Side-chain edits to a minibinder against an archaeal PUA domain-containing protein

The target was a PUA domain-containing protein from Archaea.

Target sequence: MKEYEFLLGLRQIQAISDYQFGINVTDILFDDIEHIRLERSPNTNKIRYLYHENNLLLTLRPNNSFFTLSLYSAKKINTKTSAPKLRVIVLNEISEFIRKGRNVFCKHVVGIDDDLRPLDEVIVVNQDDELLAIGKLKIPVPYVKSFSSGIAVNIRKGIYKSKI

Starting binder sequence: MIEELRRRKKALEKILEILYDLKDKYIDQYDEDDENIILGISMKLINIVDEMIQRIEDMIKILEKIKKILQ

Folding the sequences together gives this model.
């Protein structure tokens, strides 16, 4: 009974990830399914947190049923995918500001995954493909490429907030 | 005029530091969703202040170009 509910939960979260991130990223995030733990909200019994080996992997947002990345899952994506997949690429010169969690401005973006959409979860890297932060794309990719001002990415966490 | 804009930018930068301190206090325990209203408001205000600072920087650049032309 509980094991059956767990397997149905895994099917649900993989379907969401396939839609949100694509099959290849899903395979990377769930490559060790045996050590994935689901935590449900006690109020709604809906899946809320996914852990891999006691590290927060993903959070399922209650309002729109999409995932938010953790720095842990961002490192898995950064290590196992090639730029520009899920990436916003910034100038090396601003790396320290982004590591501290400051927002990314359009003028500092030098590369971006063309398949991204506004409000997509992104990993922010520098020109050496070093992971700097996680956040959300604020505006469409063509606007990021053409604008000389304004915020491109709302940063949730820079890597200096990582406990790993 | 340029110096007044620089003063306003510095004041906004001080406000921005306060807003980031609030965000940093709550970001490890919550996210920007409905779970913590202070975190959500702080992140929205950060975006507003960031854009105000950027606008001021753009205005200063334009005024410096005009000043150079008028020399």
């Amino acid at each position: 009974m509980k094991e059956y509910e767990f397997l149905l939960g895994l099917r649900q979260i993989q379907a969401i990830s396939d839609y949100q991130f694509g099959i290849n990223v899903t395979d990377i995030l769930f490559d060790d399914i045996e050590h994935i733990r689901l935590e449900r909200s006690p109020n709604t019994n809906k899946i809320r947190y996914l852990y891999h080996e006691n590290n927060l992997l993903l959070t399922l947002r209650p309002n729109n049923s999409f995932f938010t990345l953790s720095l842990y899952s961002a490192k898995k994506i950064n290590t196992k995918t090639s730029a520009p997949k899920l990436r916003v690429i910034v100038l090396n010169e601003i790396s320290e500001f982004i590591r501290k969690g400051r927002n990314v401005f359009c003028k500092h973006v030098v590369g971006i995954d063309d398949d991204l959409r506004p409000l997509d979860e992104v990993i922010v890297v520098n020109q050496d493909d070093e992971l700097l932060a996680i956040g959300k794309l604020k505006i469409p990719v063509p606007y990021v490429k053409s604008f000389s001002s304004g915020i491109a990415v709302n940063i949730r966490k820079g890597i200096y907030k990582s406990k790993i | 005029m340029i110096e007044e804009l620089r003063r306003r930018k510095k004041a906004l930068e001080k406000i921005l530091e306060i807003l980031y301190d609030l965000k940093d206090k709550y970001i490890d325990q919550y996210d920007e969703d409905d779970e913590n209203i202070i975190l959500g408001i702080s992140m929205k205000l950060i975006n507003i202040v960031d854009e105000m600072i950027q606008r001021i920087e753009d205005m200063i650049k334009i005024l410096e170009k005009i000043k150079k032309i008028l020399q």

All structures and effects described here came from computation, and none was measured experimentally.

1. The first candidate had arginine in place of the binder's Lys23, a first-helix residue that lay against target Arg156 and hydrogen-bonded to the target backbone there and at Ile155. The edit was predicted to be neutral and was not kept. Arginine bonded to the target backbone at Gly101 and Ile155, apparently an even exchange.

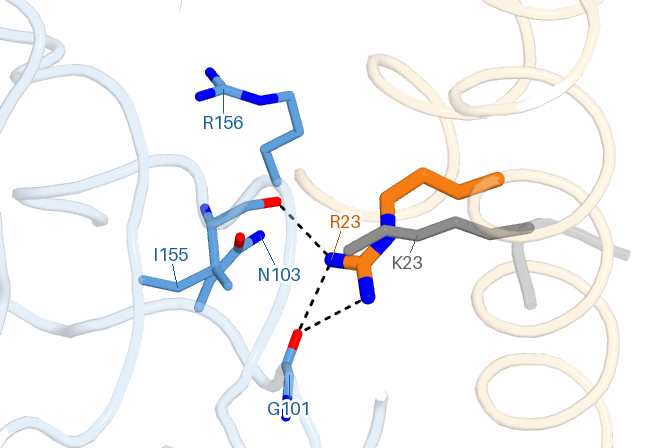
Arginine in place of Lys23 near target Gly101, Ile155 and Arg156, with the old side chain gray, the new one orange and target residues blue. Here and below, any dashes link polar atoms that lie close in one sampled model; some don't hold up in repeat predictions, and the text doesn't count them.

2. Valine was tried in place of Tyr20, which rested against target Arg102 from the first helix. This was predicted to be harmless, without gain. Valine only grazed the target and the binder shifted. Target Arg102 lost its salt bridge to binder Glu17 but met binder Leu16 and Asp50, which may have compensated.

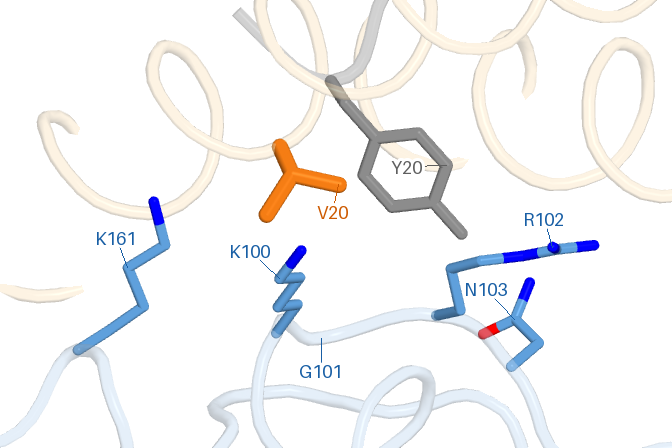
Valine in place of Tyr20, near target Lys100, Gly101 and Arg102.

3. In the second helix, aspartate stood in place of Glu51, which paired with target Lys138 and touched target Ile151. Neither gain nor loss was predicted. The shorter acid held no lasting contact, suggesting that those interactions contributed little.

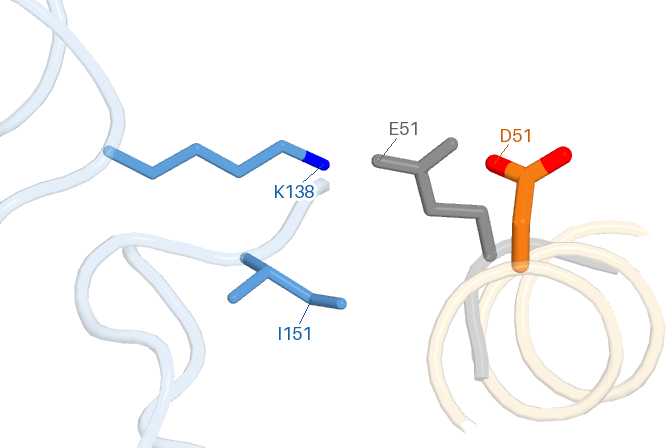
Aspartate in place of Glu51, near target Lys138 and Ile151.

4. This candidate combined histidine in place of Ile27, tryptophan in place of Asp31, and tyrosines in place of Asp34 and Glu51. Ile27 had leaned on target Arg156 and Lys157, the two loop aspartates had brushed target Thr59 and Asn63 respectively, and Glu51 had met target Lys138 and Ile151. The result was a predicted loss. No reliable binding geometry emerged, perhaps because three acids became bulky aromatics beside a basic surface.

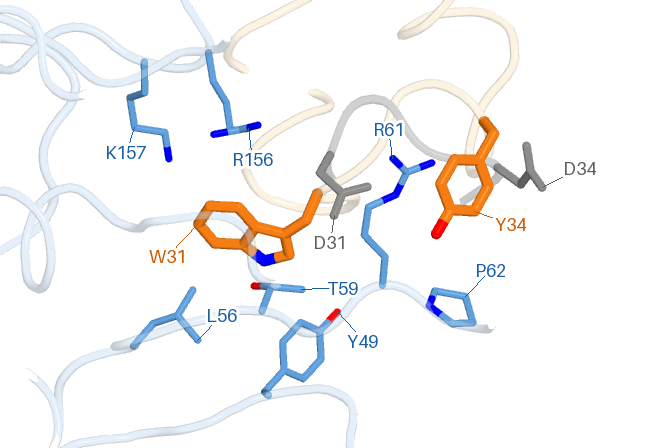
Tryptophan in place of Asp31 and tyrosine in place of Asp34, near target Thr59, Arg61 and Pro62.

5. Next came threonine in place of Ile27, leucine in place of Asp28, serine in place of Asp33 and phenylalanine in place of Glu35. Ile27 had contacted target Arg156 and Lys157, Asp28 had paired with that lysine, Asp33 had skimmed target Arg61, and Glu35 had no regular partner. The set was predicted to be strongly deleterious. The binder could not be placed with confidence, and lost negative charge was again a possible cause.

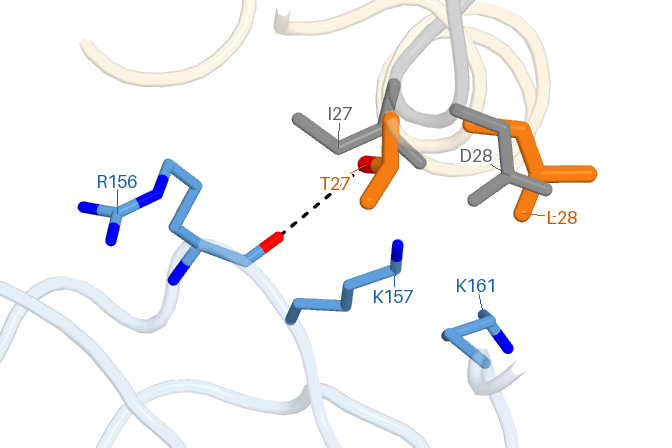
Threonine in place of Ile27 and leucine in place of Asp28, near target Arg156, Lys157 and Lys161.

6. Glutamine in place of Ile27, beside target Arg156 and Lys157, accompanied valine in place of Gln54, which touched target Phe105 and hydrogen-bonded to target Lys107. The pair was predicted to be neutral. Gln27 bonded to the backbone of target Arg156, while Val54 sat against target Phe105, Ser149 and Gly150. These contacts may have offset the lost hydrogen bond.

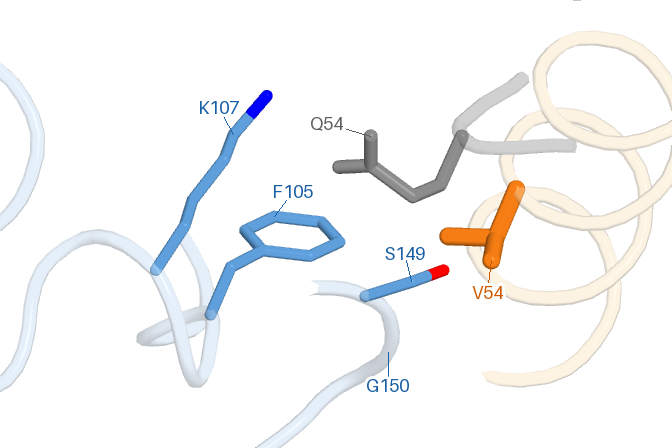
Valine in place of Gln54, near target Phe105, Lys107, Ser149 and Gly150.

7. The first helix received proline in place of Leu16, isoleucine in place of Tyr20, leucine in place of Lys23 and glutamate in place of Ile27. The first two had touched target Arg102, Leu16 only faintly, and the others had engaged the target strand from Ile155 to Lys157. A large predicted loss followed. No dependable pose was found; proline may have disrupted the helix, and leucine's side chain could not replace lysine's hydrogen bonds.

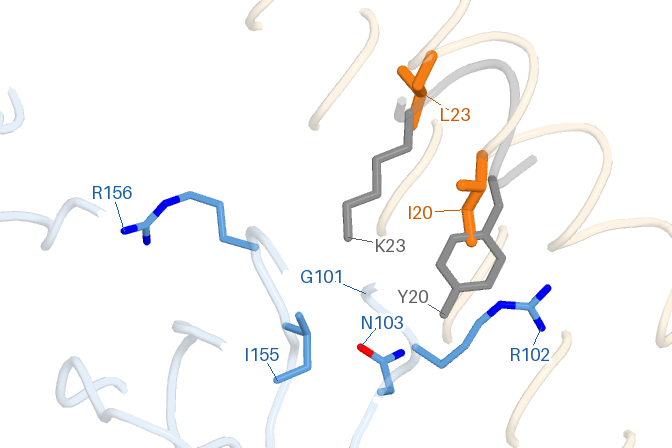
Isoleucine in place of Tyr20 and leucine in place of Lys23, overlaid on the earlier pose near target Arg102, Ile155 and Arg156.

8. Glutamines were put in place of Glu17, which formed a salt bridge with target Arg102, and Glu35, which had no stable contact. This was predicted to be very harmful, and the binder's position became uncertain. Weaker charge attraction was plausible, but the bridge alone was an incomplete explanation, since candidate 2 had lost it harmlessly.

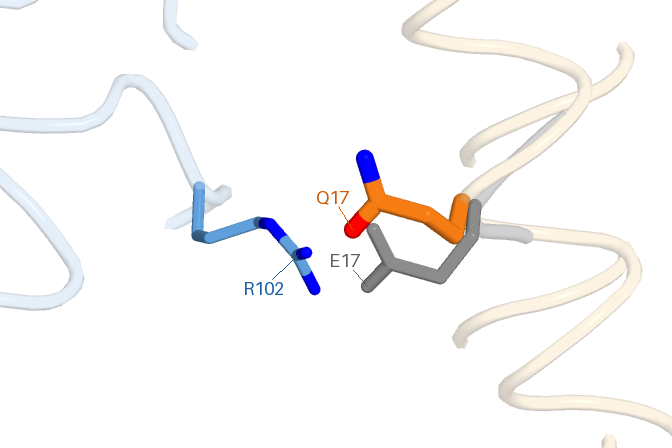
Glutamine in place of Glu17, overlaid on the earlier pose near target Arg102.

9. This candidate carried glutamate in place of Tyr20, tryptophan in place of Asp31, tyrosine in place of Met43 and phenylalanine in place of Asp50. Tyr20 had lain against target Arg102, Asp31 and Met43 had grazed target Thr59 and Ile155 respectively, and Asp50 had hydrogen-bonded to target Asn103 while touching target Phe105. The combination was predicted to be deleterious. It gave no trustworthy pose, possibly because the new aromatics crowded a polar interface.

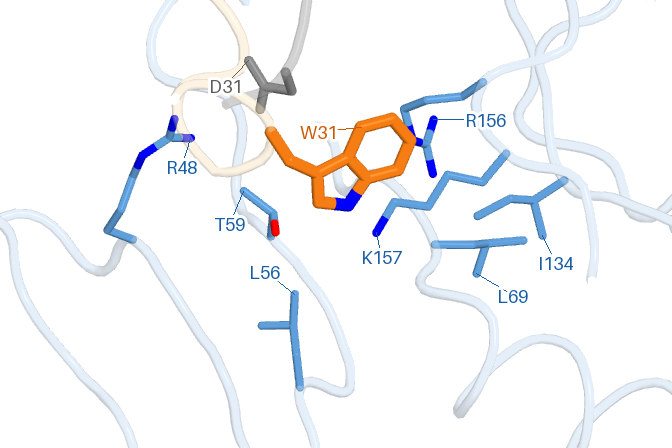
Tryptophan in place of Asp31, overlaid on the earlier pose near target Arg48, Thr59 and Arg156.

10. Threonine in place of Tyr20 removed the ring that lay on target Arg102. The edit was predicted to be neutral. Thr20 made no persistent contact, and the binder shifted. As with valine, binder Asp50 took over from Glu17 in pairing with that arginine, probably cushioning the change.

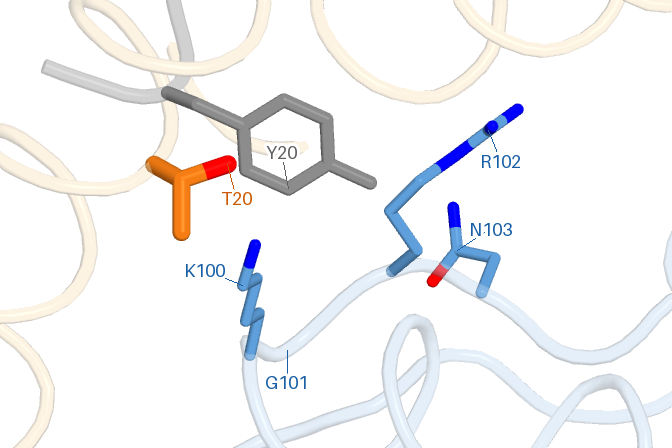
Threonine in place of Tyr20, near target Gly101, Arg102 and Asn103.

11. Arginines in place of Glu17, Ile27 and Gln54 came with glycine in place of Glu57. Glu17 had paired with target Arg102, Ile27 had touched target Arg156 and Lys157, and Gln54 had met target Phe105 and Lys107, a lysine that Glu57 scarcely reached. The predicted loss was large. No convincing complex was obtained, plausibly because the arginines faced positively charged target residues.

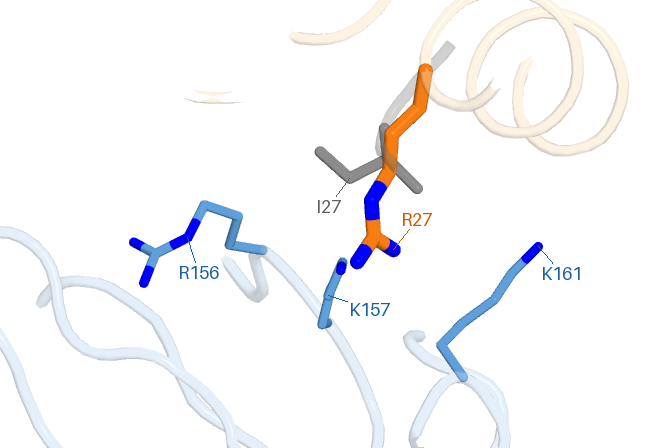
Arginine in place of Ile27, overlaid on the earlier pose near target Arg156, Lys157 and Lys161.

12. The starting sequence, still the best design so far, received aspartate in place of Glu32, a loop residue that brushed target Arg61, and glutamate in place of Gln54, which contacted target Phe105 and Lys107. The pair was predicted to be beneficial, and both edits were carried forward. Asp32 formed a salt bridge with target Lys136. Glu54 formed another with target Lys107, lay against target Phe105 and Ser149, and bonded to the backbone of target Gly150. Either charge pair, or both, might have accounted for the gain.

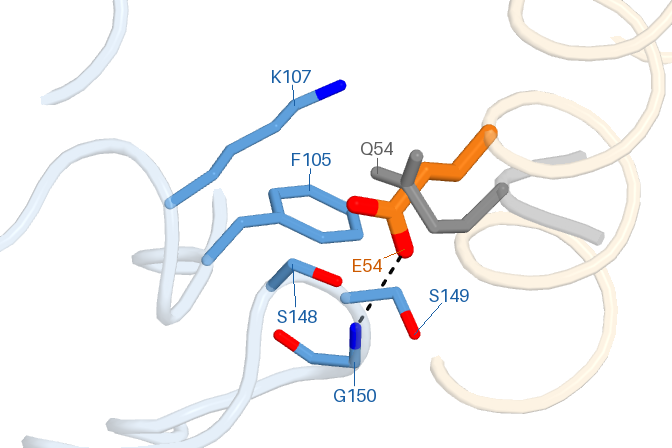
Glutamate in place of Gln54, near target Phe105, Lys107, Ser149 and Gly150.

13. Aspartates in place of Glu51 and Glu54 were joined by glutamine in place of Met1 and methionine in place of Asp58. Glu51 had engaged target Lys138 and Ile151, Glu54 had the contacts just described, and the other two had no steady partners. The set was predicted to be harmful and was dropped. Asp51 and Gln1 held no lasting contact, while Asp54 and Met58 hardly reached the target. Since Asp51 alone had been neutral, shortening Glu54 was a likelier cause.

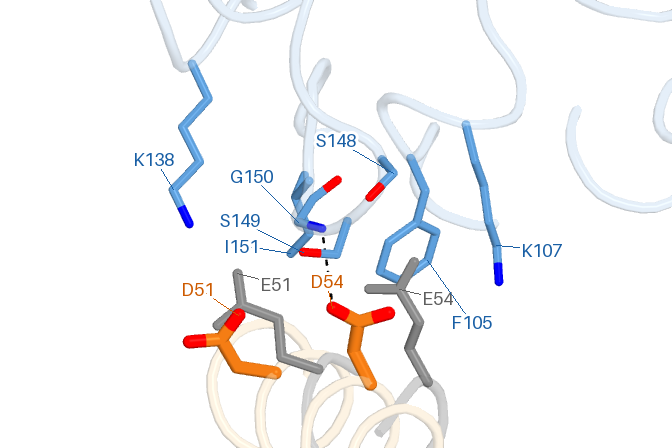
Aspartates in place of Glu51 and Glu54, near target Phe105, Lys107, Lys138 and Ile151.

14. Aspartate was introduced in place of Leu16, which had only skimmed target Arg102. This brought a predicted gain and was retained. Asp16 formed a salt bridge with that arginine, and binder Tyr20 gained hydrogen bonds to target Asn103, although binder Lys23 no longer lay against target Arg156. An acid apparently suited this basic loop residue better than a hydrocarbon did.

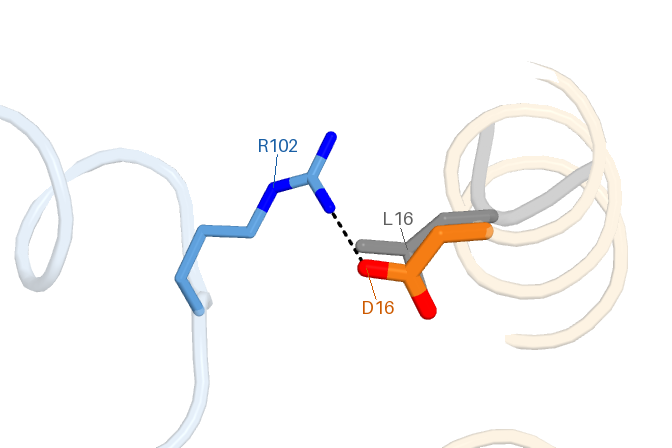
Aspartate in place of Leu16, near target Arg102.

15. The next candidate had arginine in place of Lys23, valine in place of Ile27, threonine in place of Ile37 and proline in place of Ile38. In the best design so far, Lys23 bonded to the backbone of target Ile155, Ile27 touched target Arg156, and the other two had no steady contact. The predicted gain was large, and all four were kept. Arg23 linked the backbones of target Gly101 and Ile155, Val27 met target Arg156 and Lys157, and binder Asp31 gained a salt bridge with target Arg48. Thr37 and Pro38 stayed out of steady contact but may have reshaped the loop leading into the second helix. No single edit could be credited, and Arg23 alone had earlier been neutral.

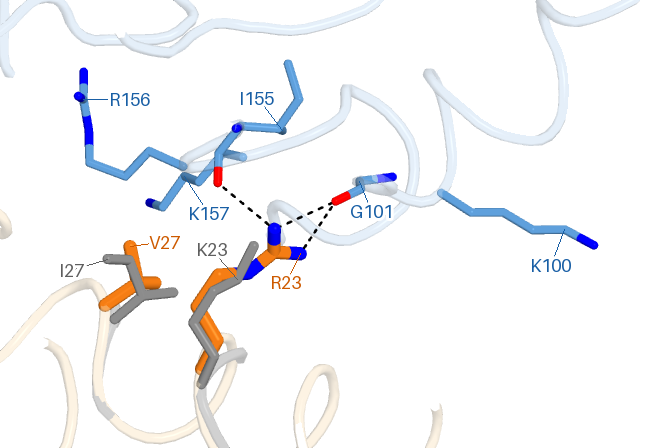
Arginine in place of Lys23 and valine in place of Ile27, near target Gly101, Ile155, Arg156 and Lys157.

16. Phenylalanine in place of Val27, which touched target Arg156 and Lys157, was paired with tyrosine in place of Asp32, which by then formed salt bridges with target Arg61, Lys136 and Arg156. The edits were predicted to be highly deleterious and were discarded. Phe27 kept the same neighbours, and Tyr32 lay against target Lys136 and Arg156 and bonded to the backbone of target Asn154. These contacts probably could not replace the aspartate's bridges, and binder Asp28 also lost its bridge to target Lys157.

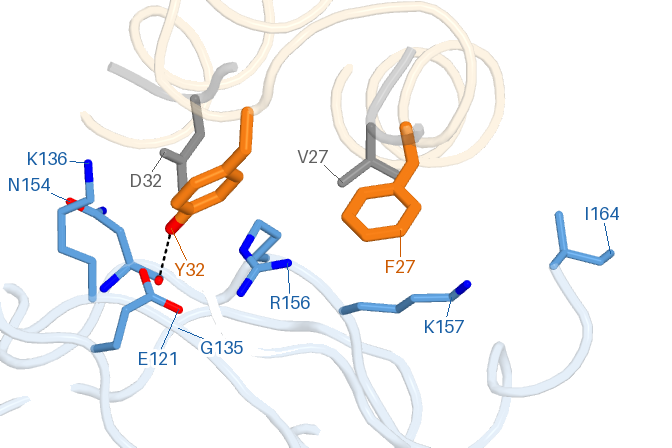
Phenylalanine in place of Val27 and tyrosine in place of Asp32, near target Lys136, Asn154, Arg156 and Lys157.

Candidate 15 was the best design overall, with a large predicted gain over the start and a confidently modelled interface.

Final binder sequence: MIEELRRRKKALEKIDEILYDLRDKYVDQYDDDDENTPLGISMKLINIVDEMIERIEDMIKILEKIKKILQ

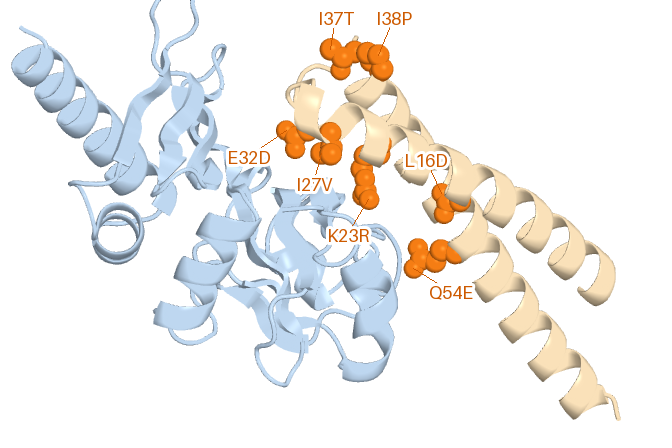
The final complex, with the target pale blue, the binder pale orange and side chains that differ from the start as orange spheres.

The predictions favored acids positioned to reach the target's basic residues: Asp16 for target Arg102, Asp28 for target Lys157, Asp31 to Asp33 for target Arg48, Arg61, Lys136 and Arg156, and the longer Glu54 for target Lys107. In the favored design, binder Arg23 donated hydrogen bonds to the target backbone, compact Val27 lay against the target strand, and binder Tyr20, Asn47 and Asp50 supplied polar groups to target Asn103. Thr37 and Pro38 accompanied the largest gain from outside the interface, while binder positions 20 and 51 tolerated smaller residues in the starting design. The predictions disfavored combinations that removed several acids, put aromatics in the acidic loop, shortened Glu54, placed proline within the first helix, or set arginines at binder positions 17, 27 and 54 against the target's positive charges.